# Fitting a minibinder to the loops of arsenate reductase ArsC

The surface this binder covers on ArsC, an arsenate reductase from Tissierella sp. Yu-01, is mostly loop: a hydrophobic run of valines, cysteine, prolines and phenylalanine, bordered by glutamates and a bit of helix. The 79-residue minibinder lays its first two helices across it. Every structure and binding effect described here is computed, not measured.

The target: MKKKVAFICVHNSCRSQMAEGWAKKLGSEVLEVYSAGTENYHEVKPLAVQVMEESGVDMRGHYPKLLSDIPEEVDILITMGCNVVCPFIPNSHSEDWGLDDPSGGPIEGYRITRDLIKEKVEALIRRVENNEL

The starting binder: SKKEMEARQRKANAEMREFFRRMYEKYKKVLPGIGKLIIKYNLEAIALIRENRLDELPALYKAFEADAERKVAEERAKQ

The two are predicted to dock like this:
Amino acid sequence: MKKKVAFICVHNSCRSQMAEGWAKKLGSEVLEVYSAGTENYHEVKPLAVQVMEESGVDMRGHYPKLLSDIPEEVDILITMGCNVVCPFIPNSHSEDWGLDDPSGGPIEGYRITRDLIKEKVEALIRRVENNEL
Amino acid sequence: SKKEMEARQRKANAEMREFFRRMYEKYKKVLPGIGKLIIKYNLEAIALIRENRLDELPALYKAFEADAERKVAEERAKQ
């Protein structure tokens, strides 16, 4: 049975979108993947789309969502790096990945973030496959 | 200072998350819509914390509890 995972950041325009992209590409057989933000934003950051596409991850159809747009309960809640204010959704397991937000900086920051998120998503998938979550 | 403000916000945030975790446990077997109610109030609490309006949180939690109890009574009336 697939685990529901939600990736959350403030605007759902960069980090949580990268996580959604990686999780859908690498873990679709074991994960039901969602992402959302706690504040409105109008688009996925173009540089986030660009660096994900460099790695072969198709971001077509991705758009910023609010917490109210995803399931009201999930199995796994991942906050990308909420600094001082982390949201809560009912869940069985939660963790904060503590990632810096590359927005407003050079593309190299986006690439570093993309690759860190890939590693964390891969580890998450292995934990799910091993029944550790 | 900024450091002190952020420490208070982190503490308030941890308390908020624990409050809603307890509320989920309290209501999950008796209120089918508890998840949506938690999300609504969680977003309001997050806004207050970001704006450093921490002294308004107790009233928000009290409003959540009153709303939850009213909805439980409504659910029992359907039986």
């Amino acid at each position: 049975m697939k685990k529901k995972v939600a990736f959350i950041c403030v605007h759902n325009s960069c980090r949580s979108q990268m996580a959604e992209g990686w999780a859908k590409k690498l873990g679709s057989e074991v994960l039901e993947v969602y992402s959302a933000g706690t504040e409105n934003y109008h688009e996925v950051k173009p540089l986030a789309v660009q660096v994900m596409e460099e790695s072969g991850v198709d971001m077509r159809g991705h758009y910023p969502k609010l917490l109210s747009d995803i399931p009201e309960e999930v199995d796994i809640l991942i906050t990308m790096g909420c600094n001082v204010v982390c949201p809560f959704i009912p869940n069985s397991h939660s963790e904060d990945w503590g990632l810096d937000d590359p927005s407003g900086g050079p593309i190299e920051g986006y690439r570093i973030t993309r690759d860190l998120i890939k590693e964390k998503v891969e580890a998450l998938i292995r934990r799910v496959e091993n029944n550790e979550l | 200072s900024k450091k002190e403000m952020e420490a208070r916000q982190r503490k308030a945030n941890a308390e908020m998350r624990e409050f809603f975790r307890r509320m989920y446990e309290k209501y999950k077997k008796v209120l089918p819509g508890i998840g949506k109610l938690i999300i609504k109030y969680n977003l309001e609490a997050i806004a207050l914390i970001r704006e450093n309006r921490l002294d308004e949180l107790p009233a928000l939690y009290k409003a959540f509890e009153a709303d939850a109890e009213r909805k439980v009574a409504e659910e029992r009336a359907k039986q």

Mutations always belong to the binder. Each variant is built on, and compared with, the best design so far, called the reference.

## I46L and D67E

Ile46, on helix 2, rests against the target's Val85 and Pro87, while Asp67, on helix 3, has no steady target contact. With I46L and D67E, is binding tightened or loosened?

Tightened, the prediction says, and this variant becomes the reference. Leu46 keeps both partners and adds target Thr38, while Glu67 stays off the interface. Leucine's different branching may fit better, though neither mutation is tested alone.

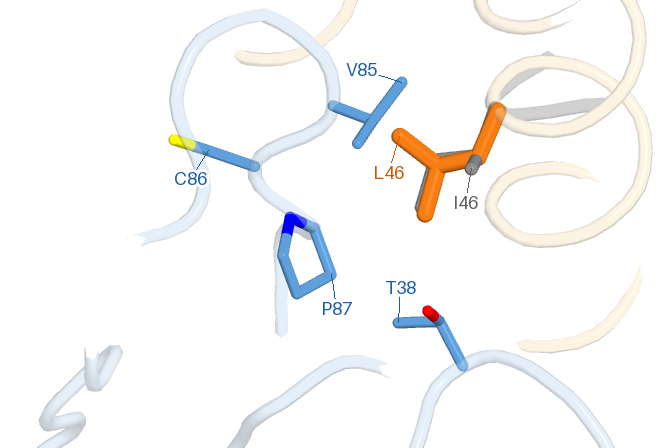
I46L beside target Thr38, Val85, Cys86 and Pro87, with the old side chain gray, the new one orange and the target blue. These views use one predicted model apiece and draw its polar contacts as dashes; the discussion ignores those that don't recur across predictions.

## N13V and R50Y

Asn13, on helix 1, lies along target Val84 to Cys86 and hydrogen-bonds to the Cys86 backbone. Arg50, on helix 2, forms a salt bridge with target Glu39. Would N13V and R50Y disrupt binding?

Yes, severely, in the prediction. No reliable bound arrangement emerges. Valine's side chain cannot hydrogen-bond and tyrosine lacks the positive charge, so either loss could be responsible.

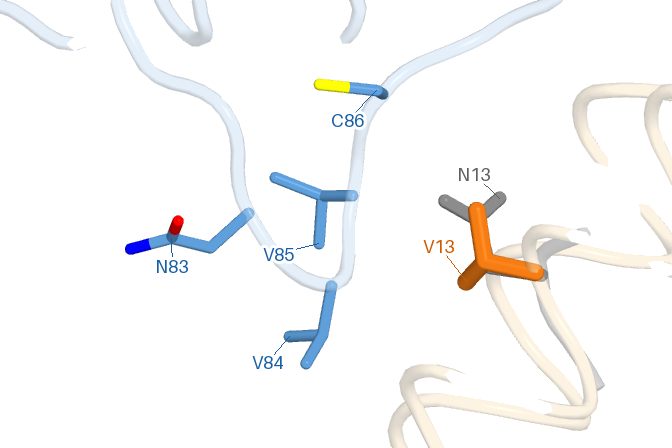
N13V beside target Asn83, Val84, Val85 and Cys86.

## F20L and N42Q

Phe20, on helix 1, touches target Phe88. Asn42, on helix 2, meets target Pro87 and Phe88, hydrogen-bonding to the latter's backbone. Are F20L and N42Q likely to make the binder stickier?

Yes, likely stickier, and both carry into the new reference. Leu20 still meets Phe88, while the longer Gln42 keeps the hydrogen bond and also reaches target Leu67. The pair may simply nest better around Phe88, which binder Tyr24 now touches too.

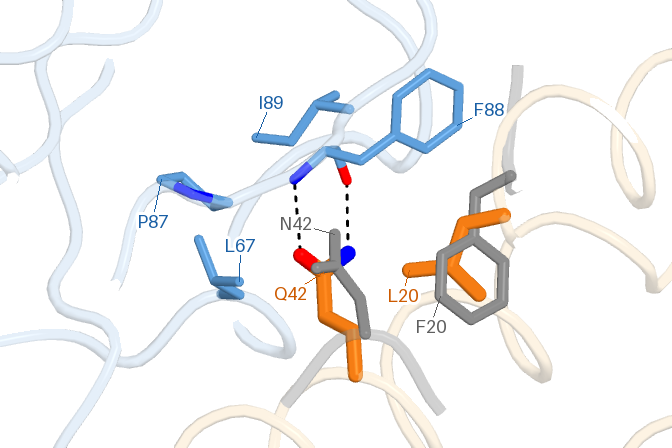
N42Q and F20L beside target Leu67, Pro87, Phe88 and Ile89.

## R21I and I39E

Arg21 leans on target Phe88, and Ile39 covers target Leu67, Ser68 and Glu72. Do R21I and I39E tighten binding or loosen it?

They loosen it greatly, by the look of the model. Ile21 still touches Phe88, and Glu39 hydrogen-bonds to Ser68 and the Leu67 backbone. Those bonds may not repay placing a negative charge near Glu72.

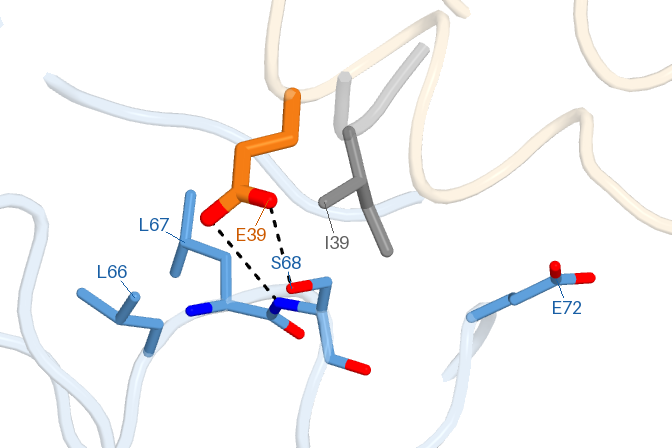
I39E beside target Leu66, Leu67, Ser68 and Glu72.

## M16Q and Q42L

Met16 grazes target Cys86 and Phe88, while Gln42 spans target Leu67, Pro87 and Phe88. Would M16Q and Q42L disrupt binding?

Yes, predicted binding suffers badly. Gln16 only brushes Cys86, and Leu42 retains just Pro87. Leucine cannot hydrogen-bond to the Phe88 backbone, a plausible cost, though M16Q may contribute.

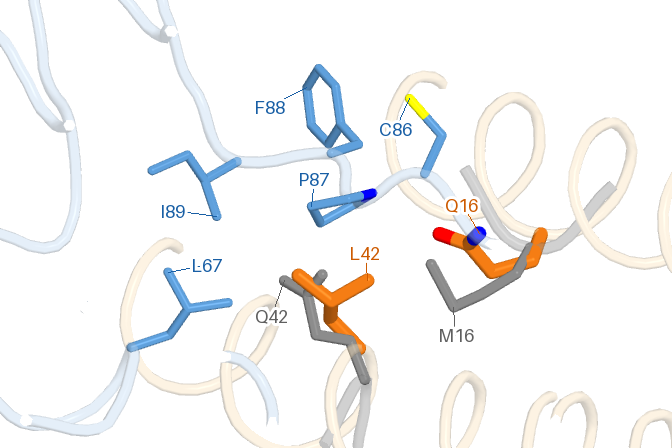
Q42L and M16Q beside target Leu67 and Cys86 through Ile89.

## R17Q and E44I

Arg17 lies across target Cys86, Pro87 and Phe88, and Glu44 makes no lasting target contact. Are R17Q and E44I likely to make the binder stickier?

No, likely unchanged, so the reference stays. Gln17 hydrogen-bonds to the Cys86 and Pro87 backbone, perhaps offsetting the lost packing. Ile44 remains out of contact.

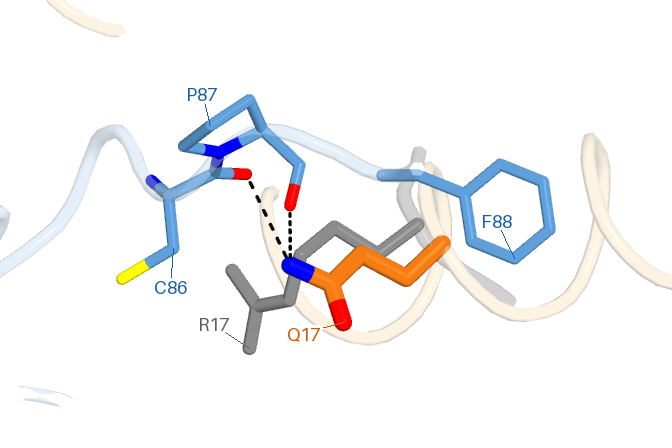
R17Q beside target Cys86, Pro87 and Phe88.

## E6V and I39W

Glu6 skims target Asn83 and Val84, and Ile39 sits on target Leu67, Ser68 and Glu72. With E6V and I39W, does binding tighten or loosen?

It is predicted to loosen. Val6 stays peripheral, and Trp39 keeps Leu67 and Ser68. Binder Gln42 and Leu43 both lose Leu67, suggesting that the bulky ring crowds its neighbors.

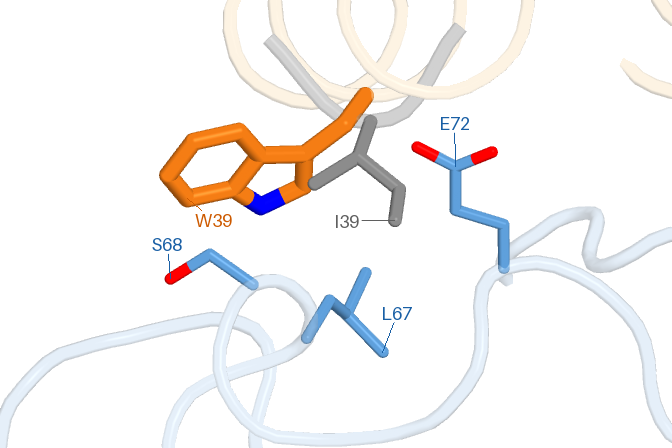
I39W beside target Leu67, Ser68 and Glu72.

## L20P and I38M

The binder's Leu20 and Ile38 both press on target Phe88. Would L20P and I38M disrupt binding?

Yes, heavily, according to the model. Met38 meets Phe88 and target Pro90, but Pro20 loses contact, the binder shifts, and Asn13 loses its bond to target Cys86. A proline in mid-helix probably distorts helix 1.

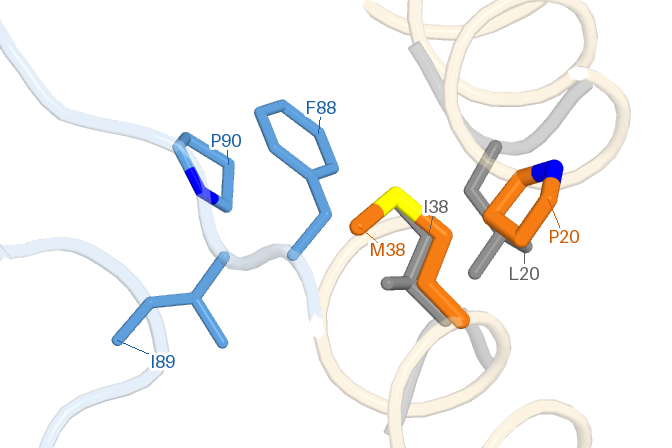
I38M and L20P beside target Phe88, Ile89 and Pro90.

## I38V and Q42S

Ile38 touches target Phe88, while Gln42 bonds to its backbone and contacts target Leu67 and Pro87. Are I38V and Q42S likely to make the binder stickier?

No, likely less sticky. Val38 meets Phe88 and target Pro90. Ser42 preserves the hydrogen bond but reaches neither Leu67 nor Pro87, so these smaller side chains may underfill the interface.

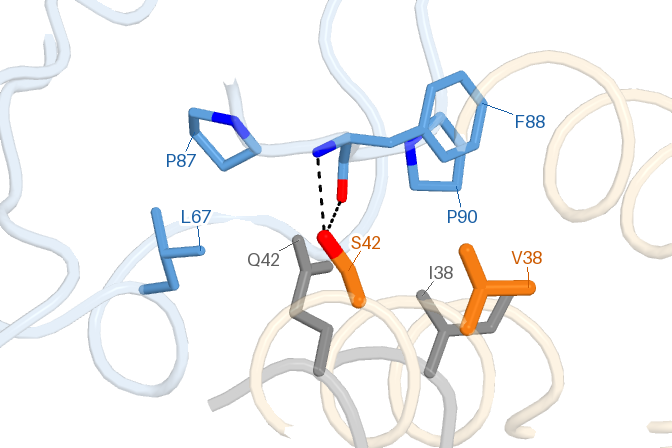
Q42S and I38V beside target Leu67, Pro87, Phe88 and Pro90.

## R17W and L43N

Arg17 covers target Cys86 to Phe88, and Leu43 rests on target Thr38, Leu66 and Leu67. With R17W and L43N, is binding tightened or loosened?

Seemingly neither, in the prediction. Trp17 extends to target Leu77 and Ser94 and bonds to the Cys86 backbone, while Asn43 merely brushes Thr38. A gain and a loss may be cancelling.

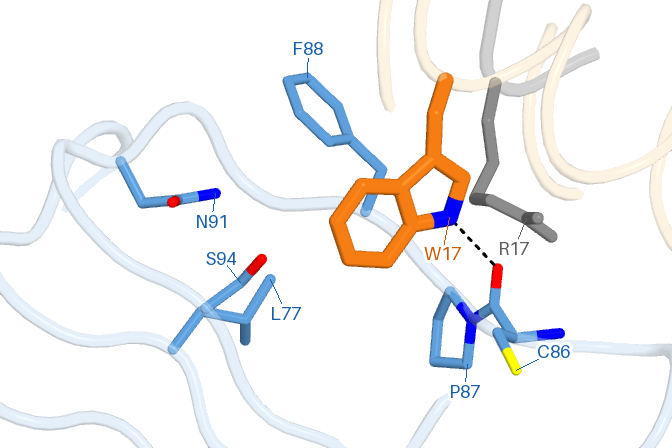
R17W beside target Leu77, Cys86, Pro87, Phe88, Asn91 and Ser94.

## R10D and I39V

Arg10 hydrogen-bonds to target Asn83, and Ile39 contacts target Leu67, Ser68 and Glu72. Would R10D and I39V disrupt binding?

No, modelled binding looks undisturbed. Asp10 only grazes Asn83 and target Val84, and Val39 keeps Leu67 and Ser68. Both the Asn83 bond and this Glu72 contact appear dispensable.

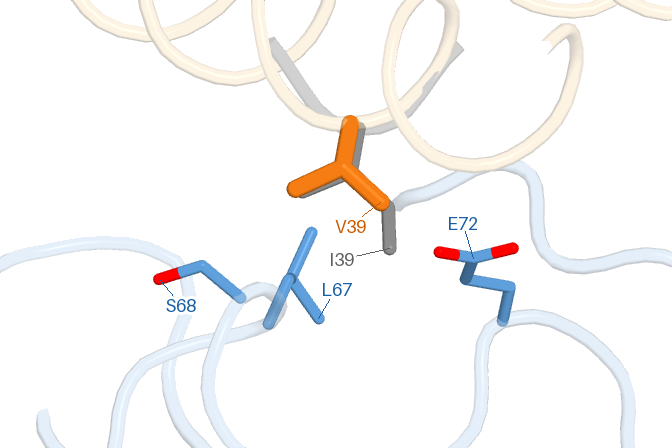
I39V beside target Leu67, Ser68 and Glu72.

## R17Q and Y24F

Arg17 lines target Cys86 to Phe88. Tyr24 hydrogen-bonds to target Glu73 and touches target Phe88 and Pro90. Are R17Q and Y24F likely to make the binder stickier?

No, likely much the same. Gln17 bonds to the Cys86 backbone and touches Phe88, while Phe24 lies against target Glu72, Glu73 and Pro90. The tyrosine hydroxyl seems to add little.

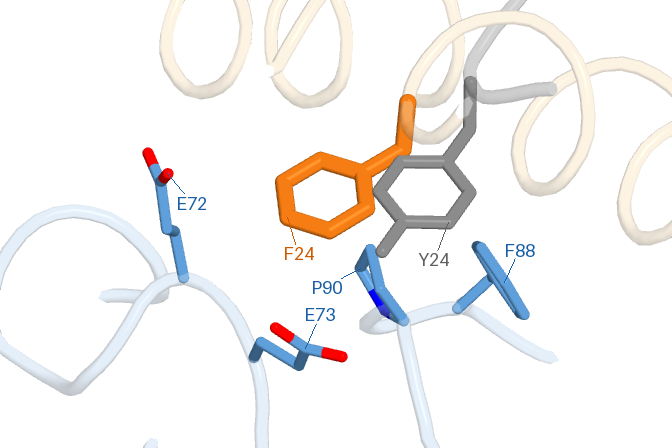
Y24F beside target Glu72, Glu73, Phe88 and Pro90.

## L20H and I39P

Leu20 meets target Phe88, and Ile39 meets target Leu67, Ser68 and Glu72. Do L20H and I39P tighten binding or loosen it?

Neither, as far as the model shows. His20 keeps Phe88, and Pro39 keeps Leu67 and Ser68. This proline may be tolerated because it sits near the start of helix 2, where it costs less.

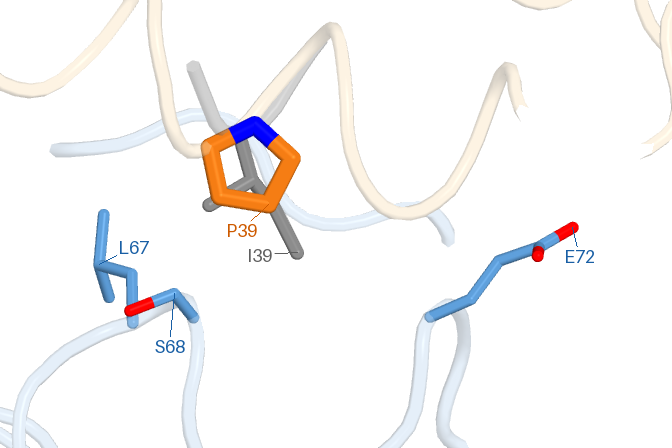
I39P beside target Leu67, Ser68 and Glu72.

## I39L and L46M

Ile39 lies on target Leu67, Ser68 and Glu72, and Leu46 now rests on target Thr38 and Val85. Would I39L and L46M disrupt binding?

Yes, predicted binding weakens. Leu39 gives up Glu72, but so do the tolerated valine and proline. Met46 adds target Pro87 while binder Leu43 loses Thr38, hinting at a poorer fit.

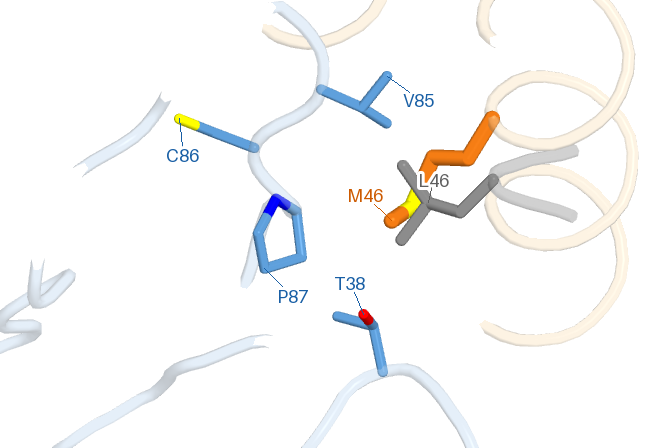
L46M beside target Thr38, Val85, Cys86 and Pro87.

## E6V and Y24Q

Glu6 hardly reaches target Asn83 and Val84, while Tyr24 engages target Glu73, Phe88 and Pro90. Are E6V and Y24Q likely to make the binder stickier?

No, likely unchanged. Val6 skims Val84, and Gln24 keeps Phe88 and Pro90 without the Glu73 bond. Position 24 apparently needs no aromatic ring.

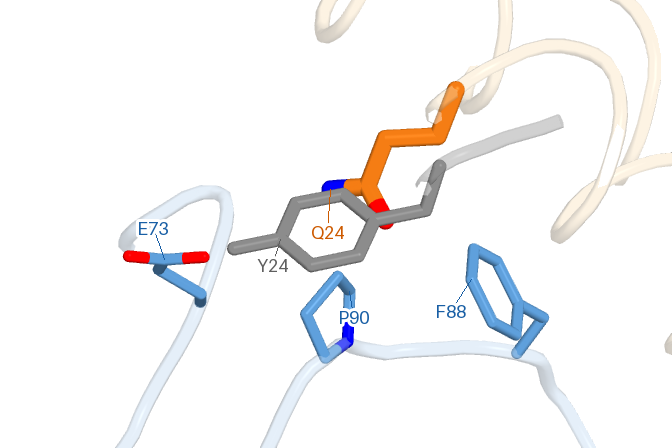
Y24Q beside target Glu73, Phe88 and Pro90.

## E6K and I39E

Glu6 sits at the fringe by target Asn83 and Val84, and Ile39 on target Leu67, Ser68 and Glu72. With E6K and I39E, is binding tightened or loosened?

Loosened, the model suggests. Lys6 remains marginal, and Glu39 hydrogen-bonds to Ser68. Both variants carrying I39E lose ground, consistent with an acid being unwelcome near Glu72.

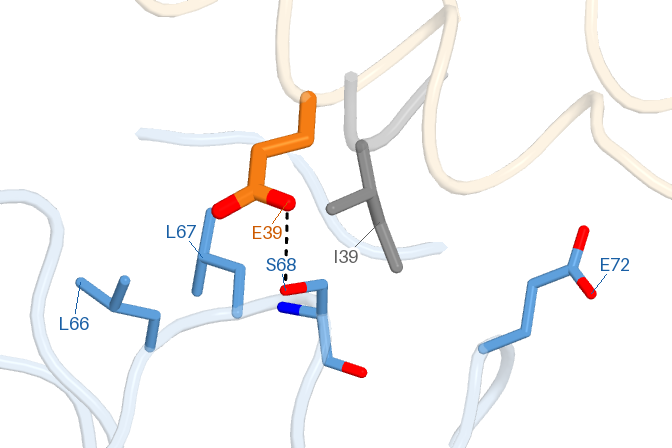
I39E beside target Leu66, Leu67, Ser68 and Glu72.

## E6L and I49Y

Glu6 brushes target Asn83 and Val84, and Ile49, on helix 2, brushes target Val84 and Val85. Would E6L and I49Y disrupt binding?

Yes, the predicted loss is large. Leu6 and Tyr49 each only graze Val84, and the contacts do not explain the drop.

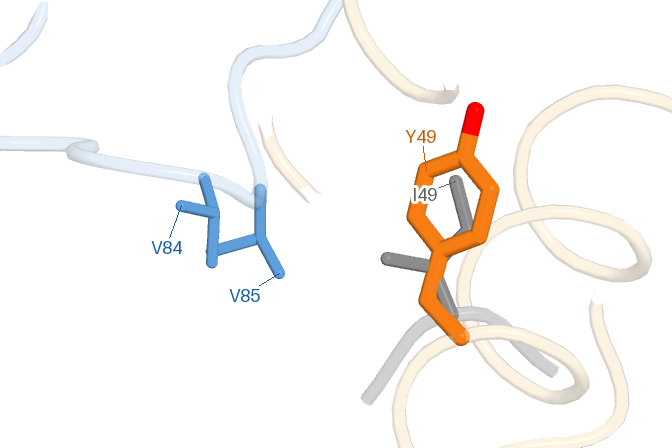
I49Y beside target Val84 and Val85.

## L46M and A68V

Leu46 contacts target Thr38 and Val85, while Ala68, on helix 3, is off the interface. Are L46M and A68V likely to make the binder stickier?

No, likely less sticky. Met46 again adds target Pro87, and Val68 stays out of contact. With both L46M variants falling behind, flexible methionine may suit this spot less well than leucine.

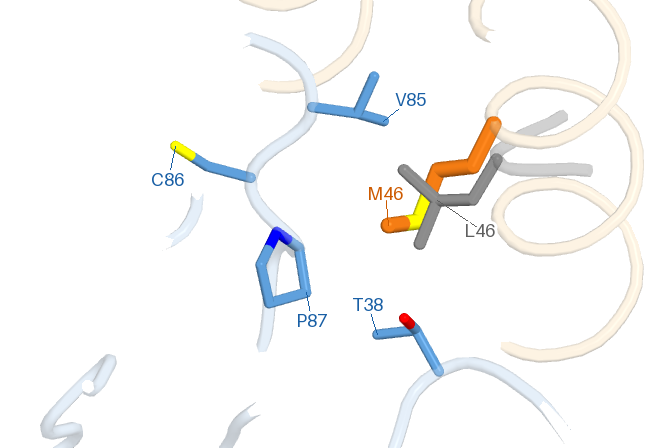
L46M against target Thr38, Val85, Cys86 and Pro87.

## R17N and I38Q

Arg17 runs along target Cys86 to Phe88, and Ile38 also touches Phe88. With R17N and I38Q, does binding tighten or loosen?

It loosens, by prediction. Asn17 retains only Phe88, and Gln38 barely reaches target Phe88 to Pro90. Shorter, more polar replacements at 17 and a polar group at 38 could each cover this greasy loop less well.

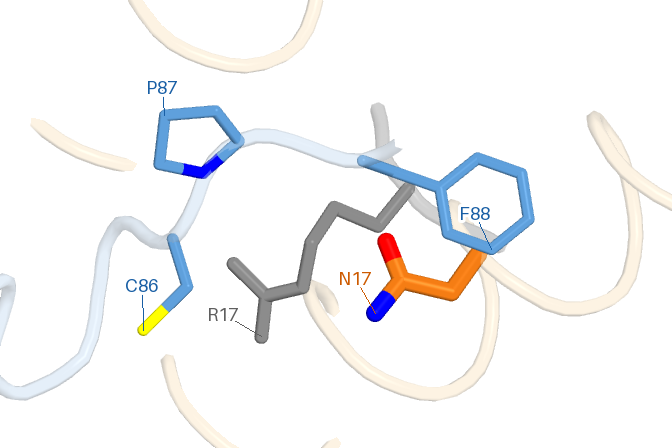
R17N beside target Cys86, Pro87 and Phe88.

## What ArsC wants from a binder

The best design carries I46L, D67E, F20L and N42Q. It is predicted to bind far better than the starting binder, with a confidently modelled interface.

Its sequence: SKKEMEARQRKANAEMREFLRRMYEKYKKVLPGIGKLIIKYQLEALALIRENRLDELPALYKAFEAEAERKVAEERAKQ

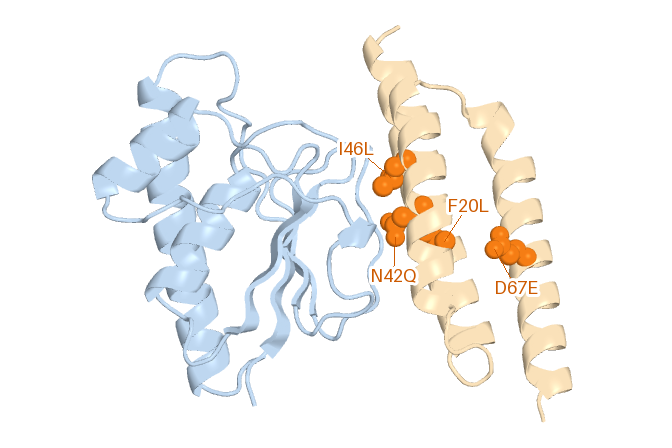
The final complex, with the target pale blue, the binder pale orange and side chains that differ from the start as orange spheres.

The predictions favor surrounding target Phe88 with hydrophobic side chains such as Leu20 and Ile38, and placing Leu46 against target Thr38 and Val85. They favor amides that reach the loop's backbone: Asn13 for Cys86, and Gln42, with its added length, for Phe88. Arg50, paired with target Glu39, and Ile49 are worth keeping. Since mutations come in pairs, each individual preference is an inference.

Position 39 does best with a compact nonpolar residue: isoleucine, valine or proline. Position 17 accepts arginine, glutamine or tryptophan, and positions 6, 10 and 24 show some latitude. The predictions discourage glutamate or tryptophan at 39, methionine at 46, leucine or serine at 42, and proline in the middle of helix 1.